Mutating a minibinder against a BolA family protein

The starting design was a helical minibinder of 91 residues, with its first two helices lying against a BolA family transcriptional regulator from a Rickettsiales bacterium. All structures and binding effects described here came from computation, and none was measured in an experiment.

Target sequence: MLEKKRIEEILNISFAPSFLQVIDNSKDHEGHVGVKGNHGETHFYIKMNSDLFKQLNKVQMHQKVYTVLKEEFDRGLHAVQLDLN

Starting binder sequence: PTKEEIDELAQQAFQMFLTLFKVIGFNDDRIASLAENFKHFTDGLISENIDSEEERALFEKFLEQKFAEEGLSDFFEKLMAAVAKYKEENQ

In silico complex, binder last:
């Protein structure tokens, strides 16, 4: 899972999380686009705890995550579901 | 919460969504993804800050106003329709 690994590396570097879970949910969305196979790494669930979030509200946390993942969205990342603390 | 506090939450939600526009690009094909993210984000804000249907209606009204100020009323209508559909499919 090259896209999953890239996401994990970016988040570890950017937020130094005390907890990080990245789950590939692309299979749950295959029926909407009619795509079969392993090339659809486009939908992820991300649960992350970071001390860097302690000074931020939820909007600020989400904005920072979307910003650090911008290049991944440019590469084909379609959606992330965020559970940030 | 006051109307001012609800407006502030709506402004924050709108700013998050503008960031999504810049990152993933707006188009009709991506409305479902945007609705998913918007739903999860706004549910978090509502569950932490807004307890009543009336306050939720105020939140949505102020948020609609923020989109209208940027000329995004048609997008907001499509987004809210997609959120309703997403909610039905995931209950």
């Amino acid at each position: 899972m090259l896209e999953k690994k890239r996401i994990e590396e970016i988040l570890n570097i950017s937020f130094a999380p005390s907890f990080l879970q990245v789950i590939d949910n692309s299979k749950d969305h295959e029926g909407h686009v009619g795509v079969k196979g392993n090339h659809g790494e486009t939908h992820f669930y991300i649960k992350m705890n970071s001390d860097l979030f302690k000074q931020l509200n939820k909007v600020q946390m989400h904005q920072k995550v979307y910003t650090v993942l911008k290049e991944e969205f440019d590469r084909g990342l379609h959606a992330v579901q965020l559970d940030l603390n | 919460p006051t109307k001012e506090e609800i407006d502030e939450l709506a402004q924050q939600a709108f700013q998050m969504f503008l960031t999504l526009f810049k990152v993933i690009g707006f188009n009709d094909d991506r409305i479902a993804s945007l609705a998913e993210n918007f739903k999860h984000f706004t549910d978090g804000l509502i569950s932490e800050n807004i307890d009543s249907e009336e306050e939720r209606a105020l939140f949505e009204k102020f948020l609609e106003q923020k989109f209208a100020e940027e000329g995004l009323s048609d997008f907001f209508e499509k987004l809210m329709a997609a959120v309703a559909k997403y909610k039905e499919e995931n209950q």

The binder's first helix, from Gln12 to Ile24, followed a helical face of the target bearing Val59, Gln63, Tyr66, Lys70 and Phe73. Binder Arg30, in the following loop, and Ser33, in the second helix, met the target's loop residue His78. Farther along, binder His40 reached Gln81 on a target strand, and Phe41 rested against target Val59 and His62.

Each round mutated the parent, meaning the best design so far, and was judged against it. All mutations were in the binder.

Round 1 combined Leu20Val, Ile24Leu and Arg30Lys, whose original side chains lay against target Tyr66, Phe73 and His78, respectively. The predicted effect was negative. The variant had no reliable docked position, so its contacts could not be read. Even conservative mutations change shape: valine is shorter than leucine, leucine branches differently from isoleucine, and lysine lacks arginine's flat guanidinium group.

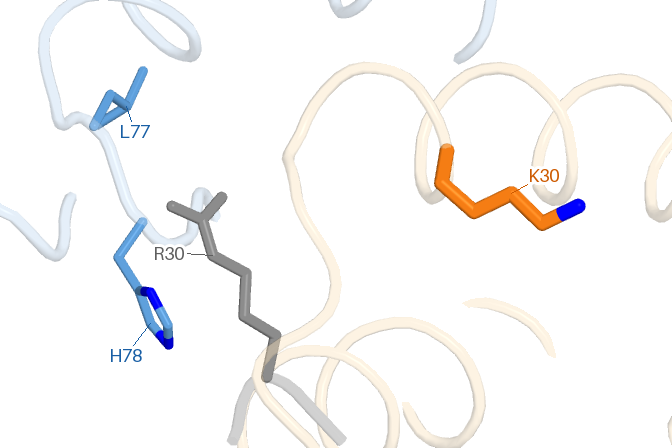
Arg30Lys beside target Leu77 and His78, with the old side chain gray, the new one orange and target residues blue, as in all close-ups. These views use one predicted model apiece and draw its polar contacts as dashes; only those that persist from model to model count as bonds in the text.

Round 2 placed tyrosines at two sites, through Arg30Tyr and Phe41Tyr. Arg30 had leaned on target His78, and Phe41 on Val59 and His62. By the model, this variant was less likely to bind, and its placement was uncertain. A rigid ring may have suited the loop poorly, or the added hydroxyl at position 41 may have lacked a partner.

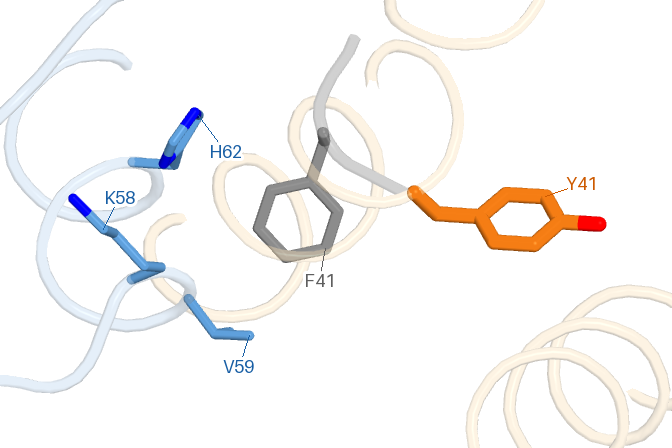
Phe41Tyr with target Lys58, Val59 and His62.

In round 3, Phe41Asn replaced the ring lying on target Val59 and His62, while Glu48Pro changed a residue that only grazed target Lys58. The pair was predicted to destabilize the complex, and no dependable arrangement emerged. Asparagine offers little nonpolar surface and proline interrupts helical hydrogen bonding, so either could have been responsible.

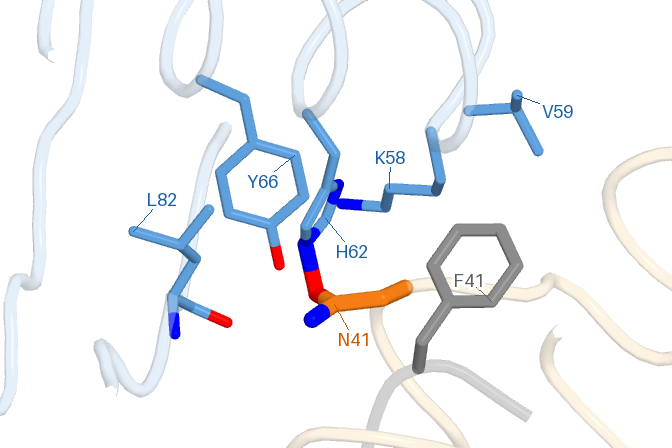
Phe41Asn among target Lys58, Val59, His62 and Tyr66.

Round 4 brought together Gln15Phe, Met16Arg and Arg30Lys. Gln15 had a backbone-mediated hydrogen bond with target Gln63, Met16 lay on Tyr66, and Arg30 on His78. These mutations were predicted to impair binding, and the model could not place the binder with confidence. Putting a charge where methionine had supplied nonpolar contact was one plausible cost.

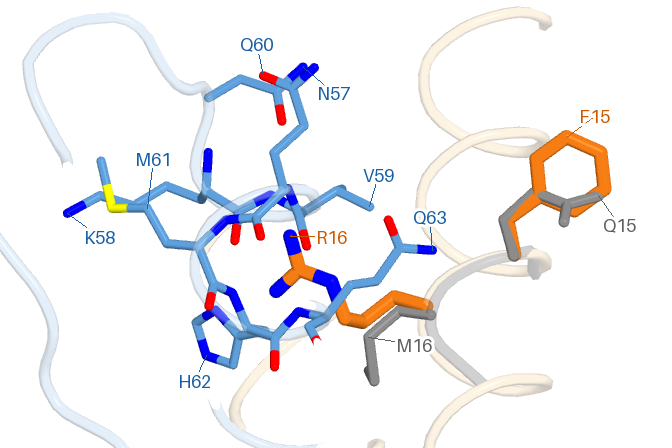
Met16Arg and Gln15Phe, with target residues including Val59, His62 and Gln63.

Round 5 tested Gln15Asn, Lys22Arg and Leu45Gly. Gln15 was hydrogen-bonded to target Gln63, whereas Lys22 and Leu45 merely brushed target Lys70 and Lys58. The modelled interface deteriorated, leaving no clear binding mode. Glycine and asparagine both favor helices less than the residues they replaced, so the damage may have been within the binder itself.

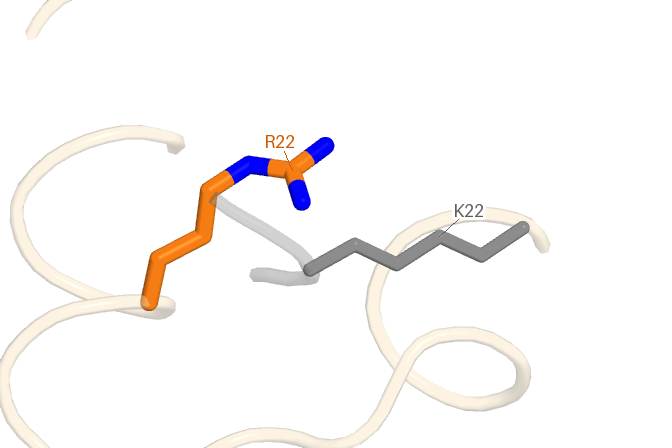
Lys22Arg, with no target residue near enough to be drawn.

The mutations of round 6 were Leu20Arg, Ser33Met and Glu36Lys. Leu20 had covered target Tyr66, Ser33 had hydrogen-bonded to the backbone of target His78, and Glu36 had lightly touched target His29, His43 and Ala79. The variant was predicted to bind less well and had no settled position. It had charged a nonpolar site, removed a hydroxyl and reversed a charge, any of which might have mattered.

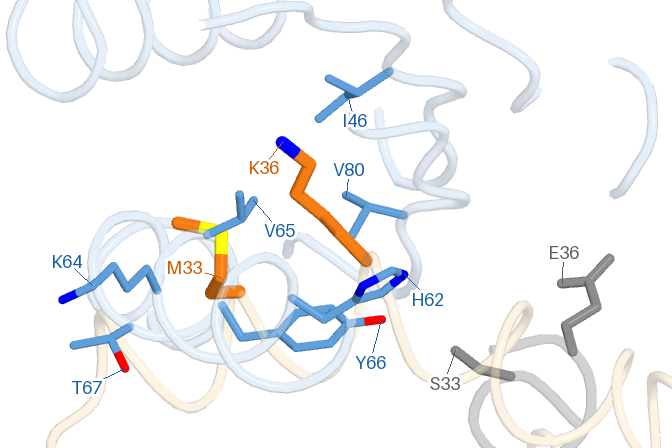
Ser33Met and Glu36Lys, with target residues including His62, Tyr66 and Val80.

Round 7 altered the second helix with Asn37Tyr, Phe41Gln and Glu48Asp. Asn37 had skimmed target Tyr66 and Ala79 to Gln81, Phe41 had rested on target Val59 and His62, and Glu48 had just reached Lys58. The predicted effect was negative, with the docking unresolved. Tyrosine may have been too large for position 37, and glutamine could not reproduce phenylalanine's flat, nonpolar face.

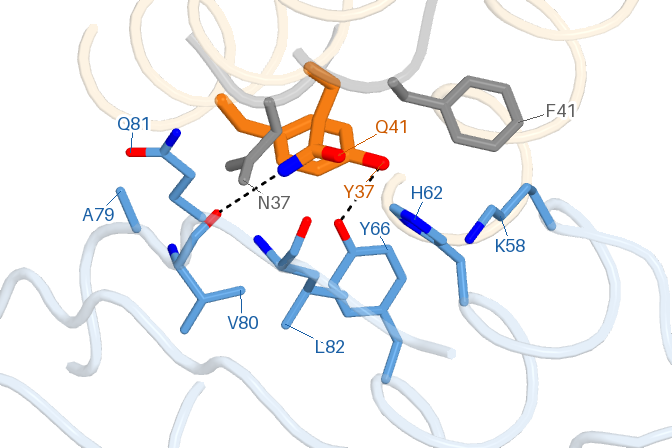
Asn37Tyr and Phe41Gln near target His62, Tyr66, Val80 and Gln81.

Round 8 joined Leu20Trp, His40Tyr and Phe41Leu. Leu20 had contacted target Tyr66, His40 had hydrogen-bonded to Gln81, and Phe41 had met Val59 and His62. The model judged binding less likely and gave no trustworthy complex. Larger rings at positions 20 and 40 may have crowded the interface. Phe41 had now been replaced by aromatic, polar and aliphatic residues without a gain, though never on its own.

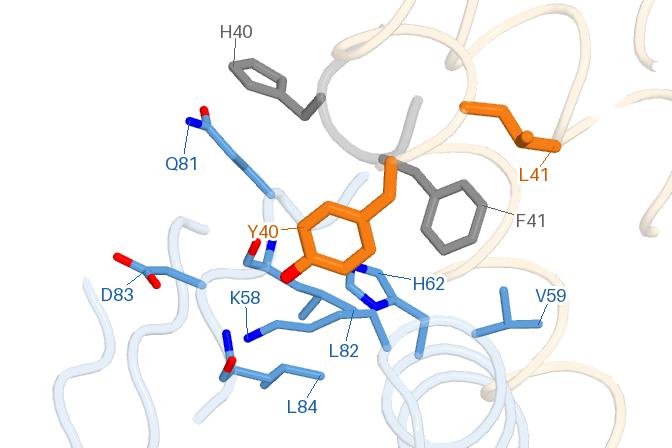
His40Tyr and Phe41Leu with target Val59, His62, Gln81 and their neighbors.

Round 9 paired Val23Ser with Ile24Leu at the end of the first helix. Val23 had nestled among target Tyr66, Lys70 and Phe73, and Ile24 had also touched Phe73. The changes were predicted to destabilize the complex, whose geometry became uncertain. This aromatic patch may need the particular shapes of valine and isoleucine, and serine would cover little of it.

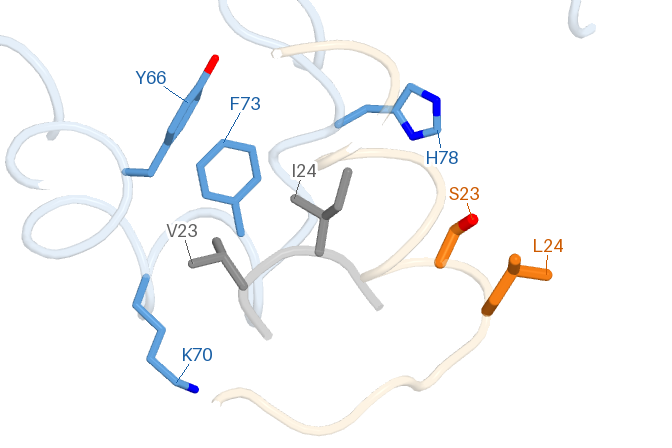
Val23Ser and Ile24Leu by target Tyr66, Lys70, Phe73 and His78.

Round 10 introduced Gln15Glu, Leu18Glu and Phe75Gln. Only Gln15, bonded to target Gln63, had a persistent contact across the interface. Predicted binding was impaired, and no convincing placement was found. The contacts offered little explanation, but making two hydrophobic residues polar could have loosened the binder's own fold.

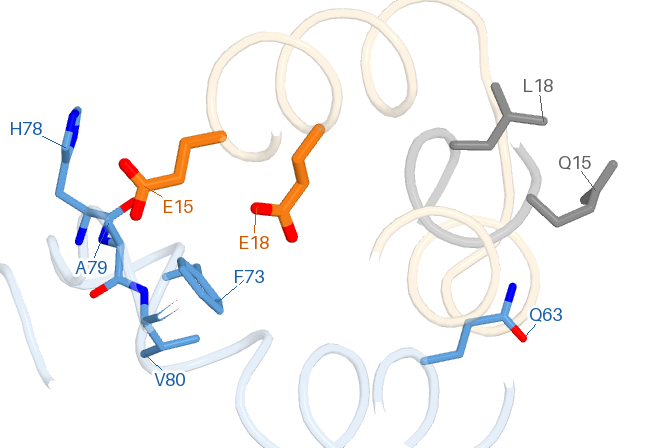
Gln15Glu and Leu18Glu, with target residues including Gln63, Phe73 and His78.

In round 11, Leu20Ile changed the residue lying on target Tyr66, and Glu36Ser shortened one at the fringe of target His29, His43 and Ala79. The modelled interface deteriorated, and the binder's position was left in doubt. Isoleucine has leucine's size but branches nearer the backbone, so shape may have mattered, as may the loss of an acid near the histidines.

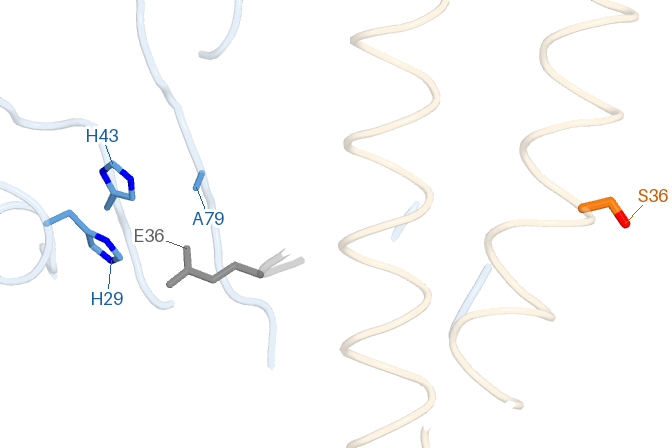
Glu36Ser facing target His29, His43 and Ala79.

Round 12 combined Gln15Glu, Glu36Ala and Asn37Leu. Gln15 had bonded to target Gln63, while Glu36 and Asn37 had made glancing contacts around target Ala79. This variant was less likely to bind, by the model, and could not be docked reliably. Two adjacent polar groups had become nonpolar, perhaps a poor match for the histidines and backbone groups opposite them.

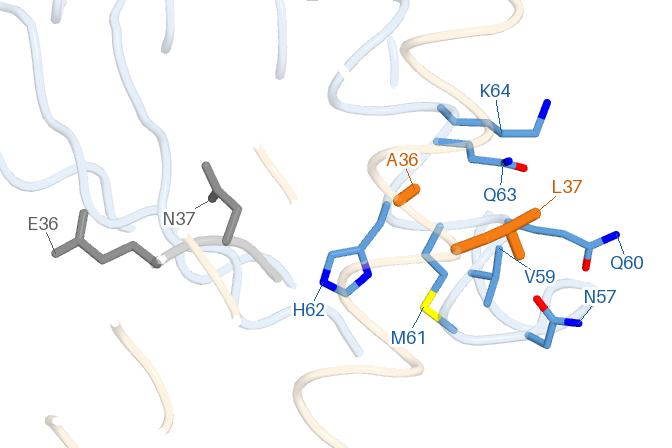
Asn37Leu and Glu36Ala, with target residues including Val59, His62 and Gln63.

Round 13 paired His40Asn with Glu60Val. His40 had lain against target Gln81 and hydrogen-bonded to it, while Glu60, in the third helix, had no lasting target contact. The pair was predicted to improve binding greatly, and the variant became the parent.

Asn40 hydrogen-bonded to the backbone of target Val80. Binder Asn37 gained a bond to the backbone of target His78 and contact with Phe73, and binder Thr19 reached target Tyr66. A small amide suits the exposed backbone of a strand and may have let the helix seat more closely, which would also fit the earlier loss with the bulkier Tyr40. Val60 stayed clear of the target, but an indirect contribution could not be excluded.

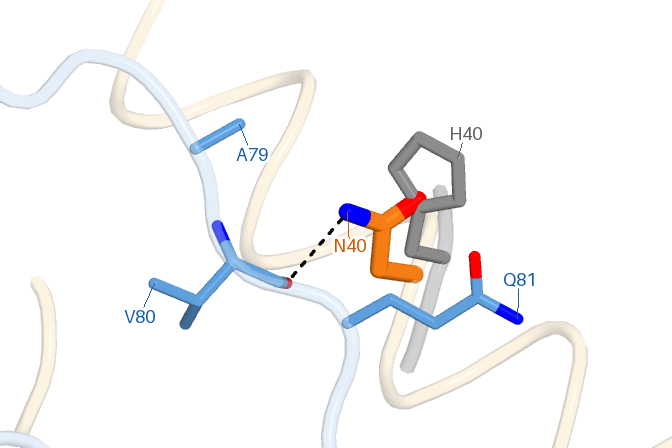
His40Asn alongside target Ala79, Val80 and Gln81.

Round 14 applied Val23Leu, Ser33Ala and Glu36Ala to the new parent. There, Val23 touched target Tyr66, Lys70 and Phe73, with a backbone-mediated bond to Lys70. Ser33 bonded to the backbone of target His78, and Glu36 now bonded to target His43 and His78. The predicted effect was strongly negative, with no credible docking. Alanine could make none of those side-chain hydrogen bonds, a likely cost alongside the extra bulk at position 23.

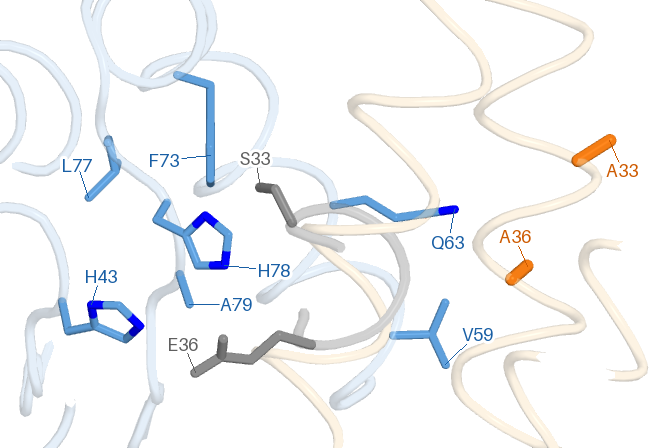
Glu36Ala and Ser33Ala, with target residues including His43, His78 and Ala79.

Round 15 tested Leu20His, Val23Met and Ser33Leu. Leu20 and Val23 had shared target Tyr66, Val23 also touching Lys70 and Phe73, and Ser33 had bonded to target His78. The model found binding far less likely and settled on no firm arrangement. Position 33 had again lost its hydroxyl, while a polar ring and a longer side chain may have disturbed the fit around the tyrosine.

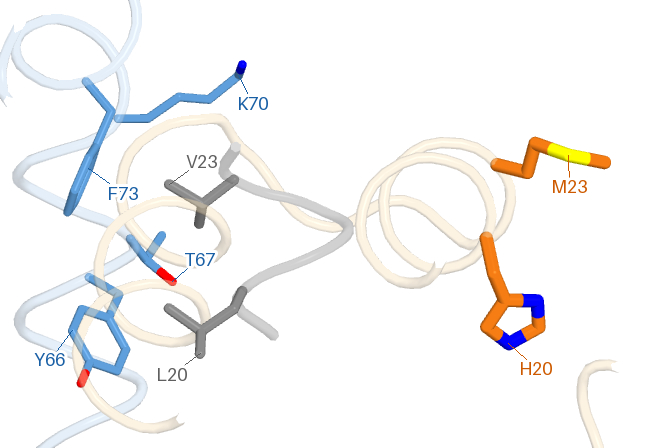
Val23Met and Leu20His near target Tyr66, Thr67, Lys70 and Phe73.

Round 16 combined Leu20Phe, at the contact with target Tyr66, and Glu89Asp, at a fourth-helix residue that scarcely reached target Gly31. The pair was predicted to destabilize the complex severely, and its geometry could not be established. Since Glu89 was peripheral, the ring at position 20 was the likelier cause, perhaps because the site required leucine's shape as well as its hydrophobicity.

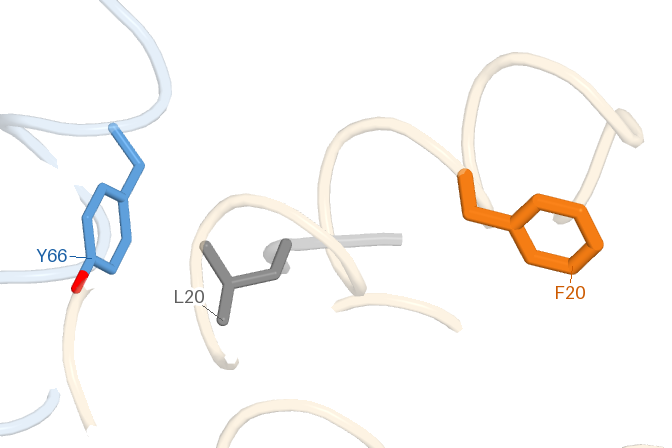
Leu20Phe next to target Tyr66.

Round 17 introduced Met16Leu, Glu36Gln and Asn90Asp. In the parent, Met16 spanned target Val59, His62, Gln63 and Tyr66. Glu36 bonded to target His43 and His78 and touched Ala79, and Asn90 bonded to target His32. The modelled interface deteriorated sharply.

Leu16 kept only target His62 and Tyr66, Gln36 kept Ala79 but neither hydrogen bond, and Asp90 lost its hold on the target. Binder Thr19 also left target Tyr66. A carboxylate is a stronger hydrogen-bond acceptor than an amide, so glutamine may have been a poor partner for the two histidines.

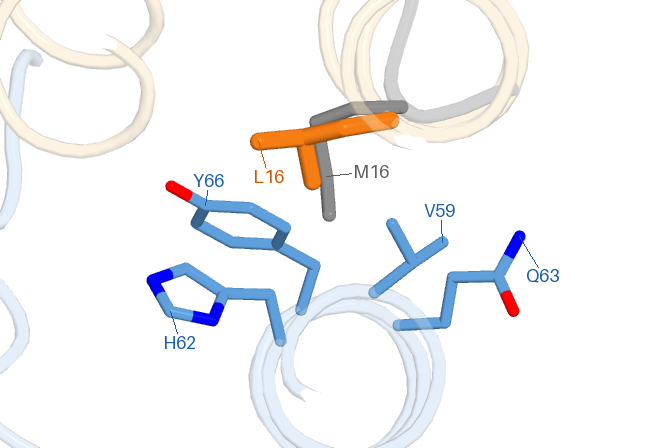
Met16Leu with target Val59, His62, Gln63 and Tyr66.

Round 18 combined Met16Leu with Lys22Gln and Tyr86Glu. Met16 had the same four target partners, Lys22 grazed target Lys70, and Tyr86, in the fourth helix, lay on target His32. These mutations were predicted to stabilize the complex, and all were kept.

Leu16 contacted target Val59, His62 and Tyr66, Gln22 remained marginal, and Glu86 had no stable target contact. Binder Asn37 gained packing and a hydrogen bond with target Tyr66, while binder Thr19, Val23 and Asn90 lost their contacts with target Tyr66, Phe73 and His32, respectively. The new Asn37 contacts, or less repulsion from target Lys70, may explain the gain, but no mutation could be credited alone. Met16Leu and the loss of the His32 bond were common to this round and the previous one, which pointed to Glu36Gln as the likeliest cause of that earlier decline.

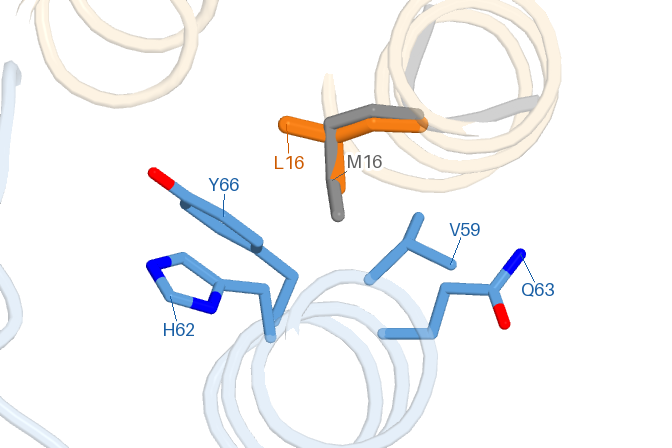
Met16Leu shown against target Val59, His62, Gln63 and Tyr66.

The round 18 variant was the best design overall, carrying Met16Leu, Lys22Gln, His40Asn, Glu60Val and Tyr86Glu. Its interface was modelled with confidence, and it was predicted to be far more likely to bind than the starting design.

Final binder sequence: PTKEEIDELAQQAFQLFLTLFQVIGFNDDRIASLAENFKNFTDGLISENIDSEEERALFVKFLEQKFAEEGLSDFFEKLMAAVAKEKEENQ

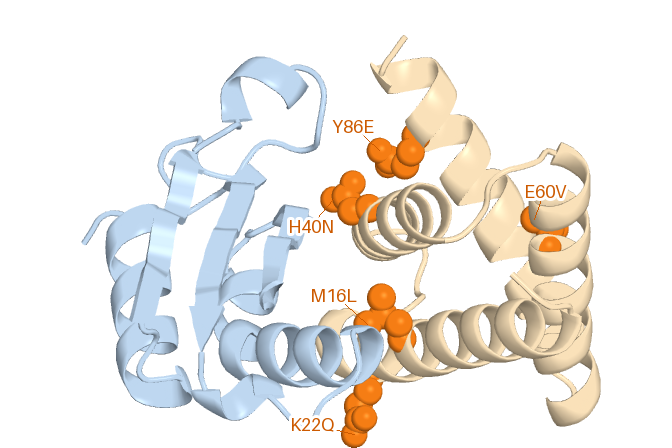
The final complex, with the target pale blue, the binder pale orange and side chains that differ from the start as orange spheres.

The predictions favored a closely fitted nonpolar surface against the target's helical face. In the binder, that meant leucine or methionine at position 16 and Phe41 over target Val59 and His62, with Leu20, Val23 and Ile24 along target Tyr66, Lys70 and Phe73. Binder Gln15 and Thr19 added hydrogen bonds with target Gln63.

Along the target's loop and strand, the predictions favored polar side chains. Binder Ser33, Asn37 and Asn40 bonded to the backbone of target His78 and Val80, with Asn37 also reaching Tyr66. Binder Glu36 supplied an acid for target His43 and His78, and Arg30 bonded to the backbone of target Phe73. The fourth helix's contacts with target His32 appeared dispensable.

The changes to avoid, by the model, were reshaping binder positions 20, 23, 24 or 41, putting bulky residues at 33, 37 or 40, and removing the acid at 36. Because every round changed several residues together, these preferences remained inferences from combinations.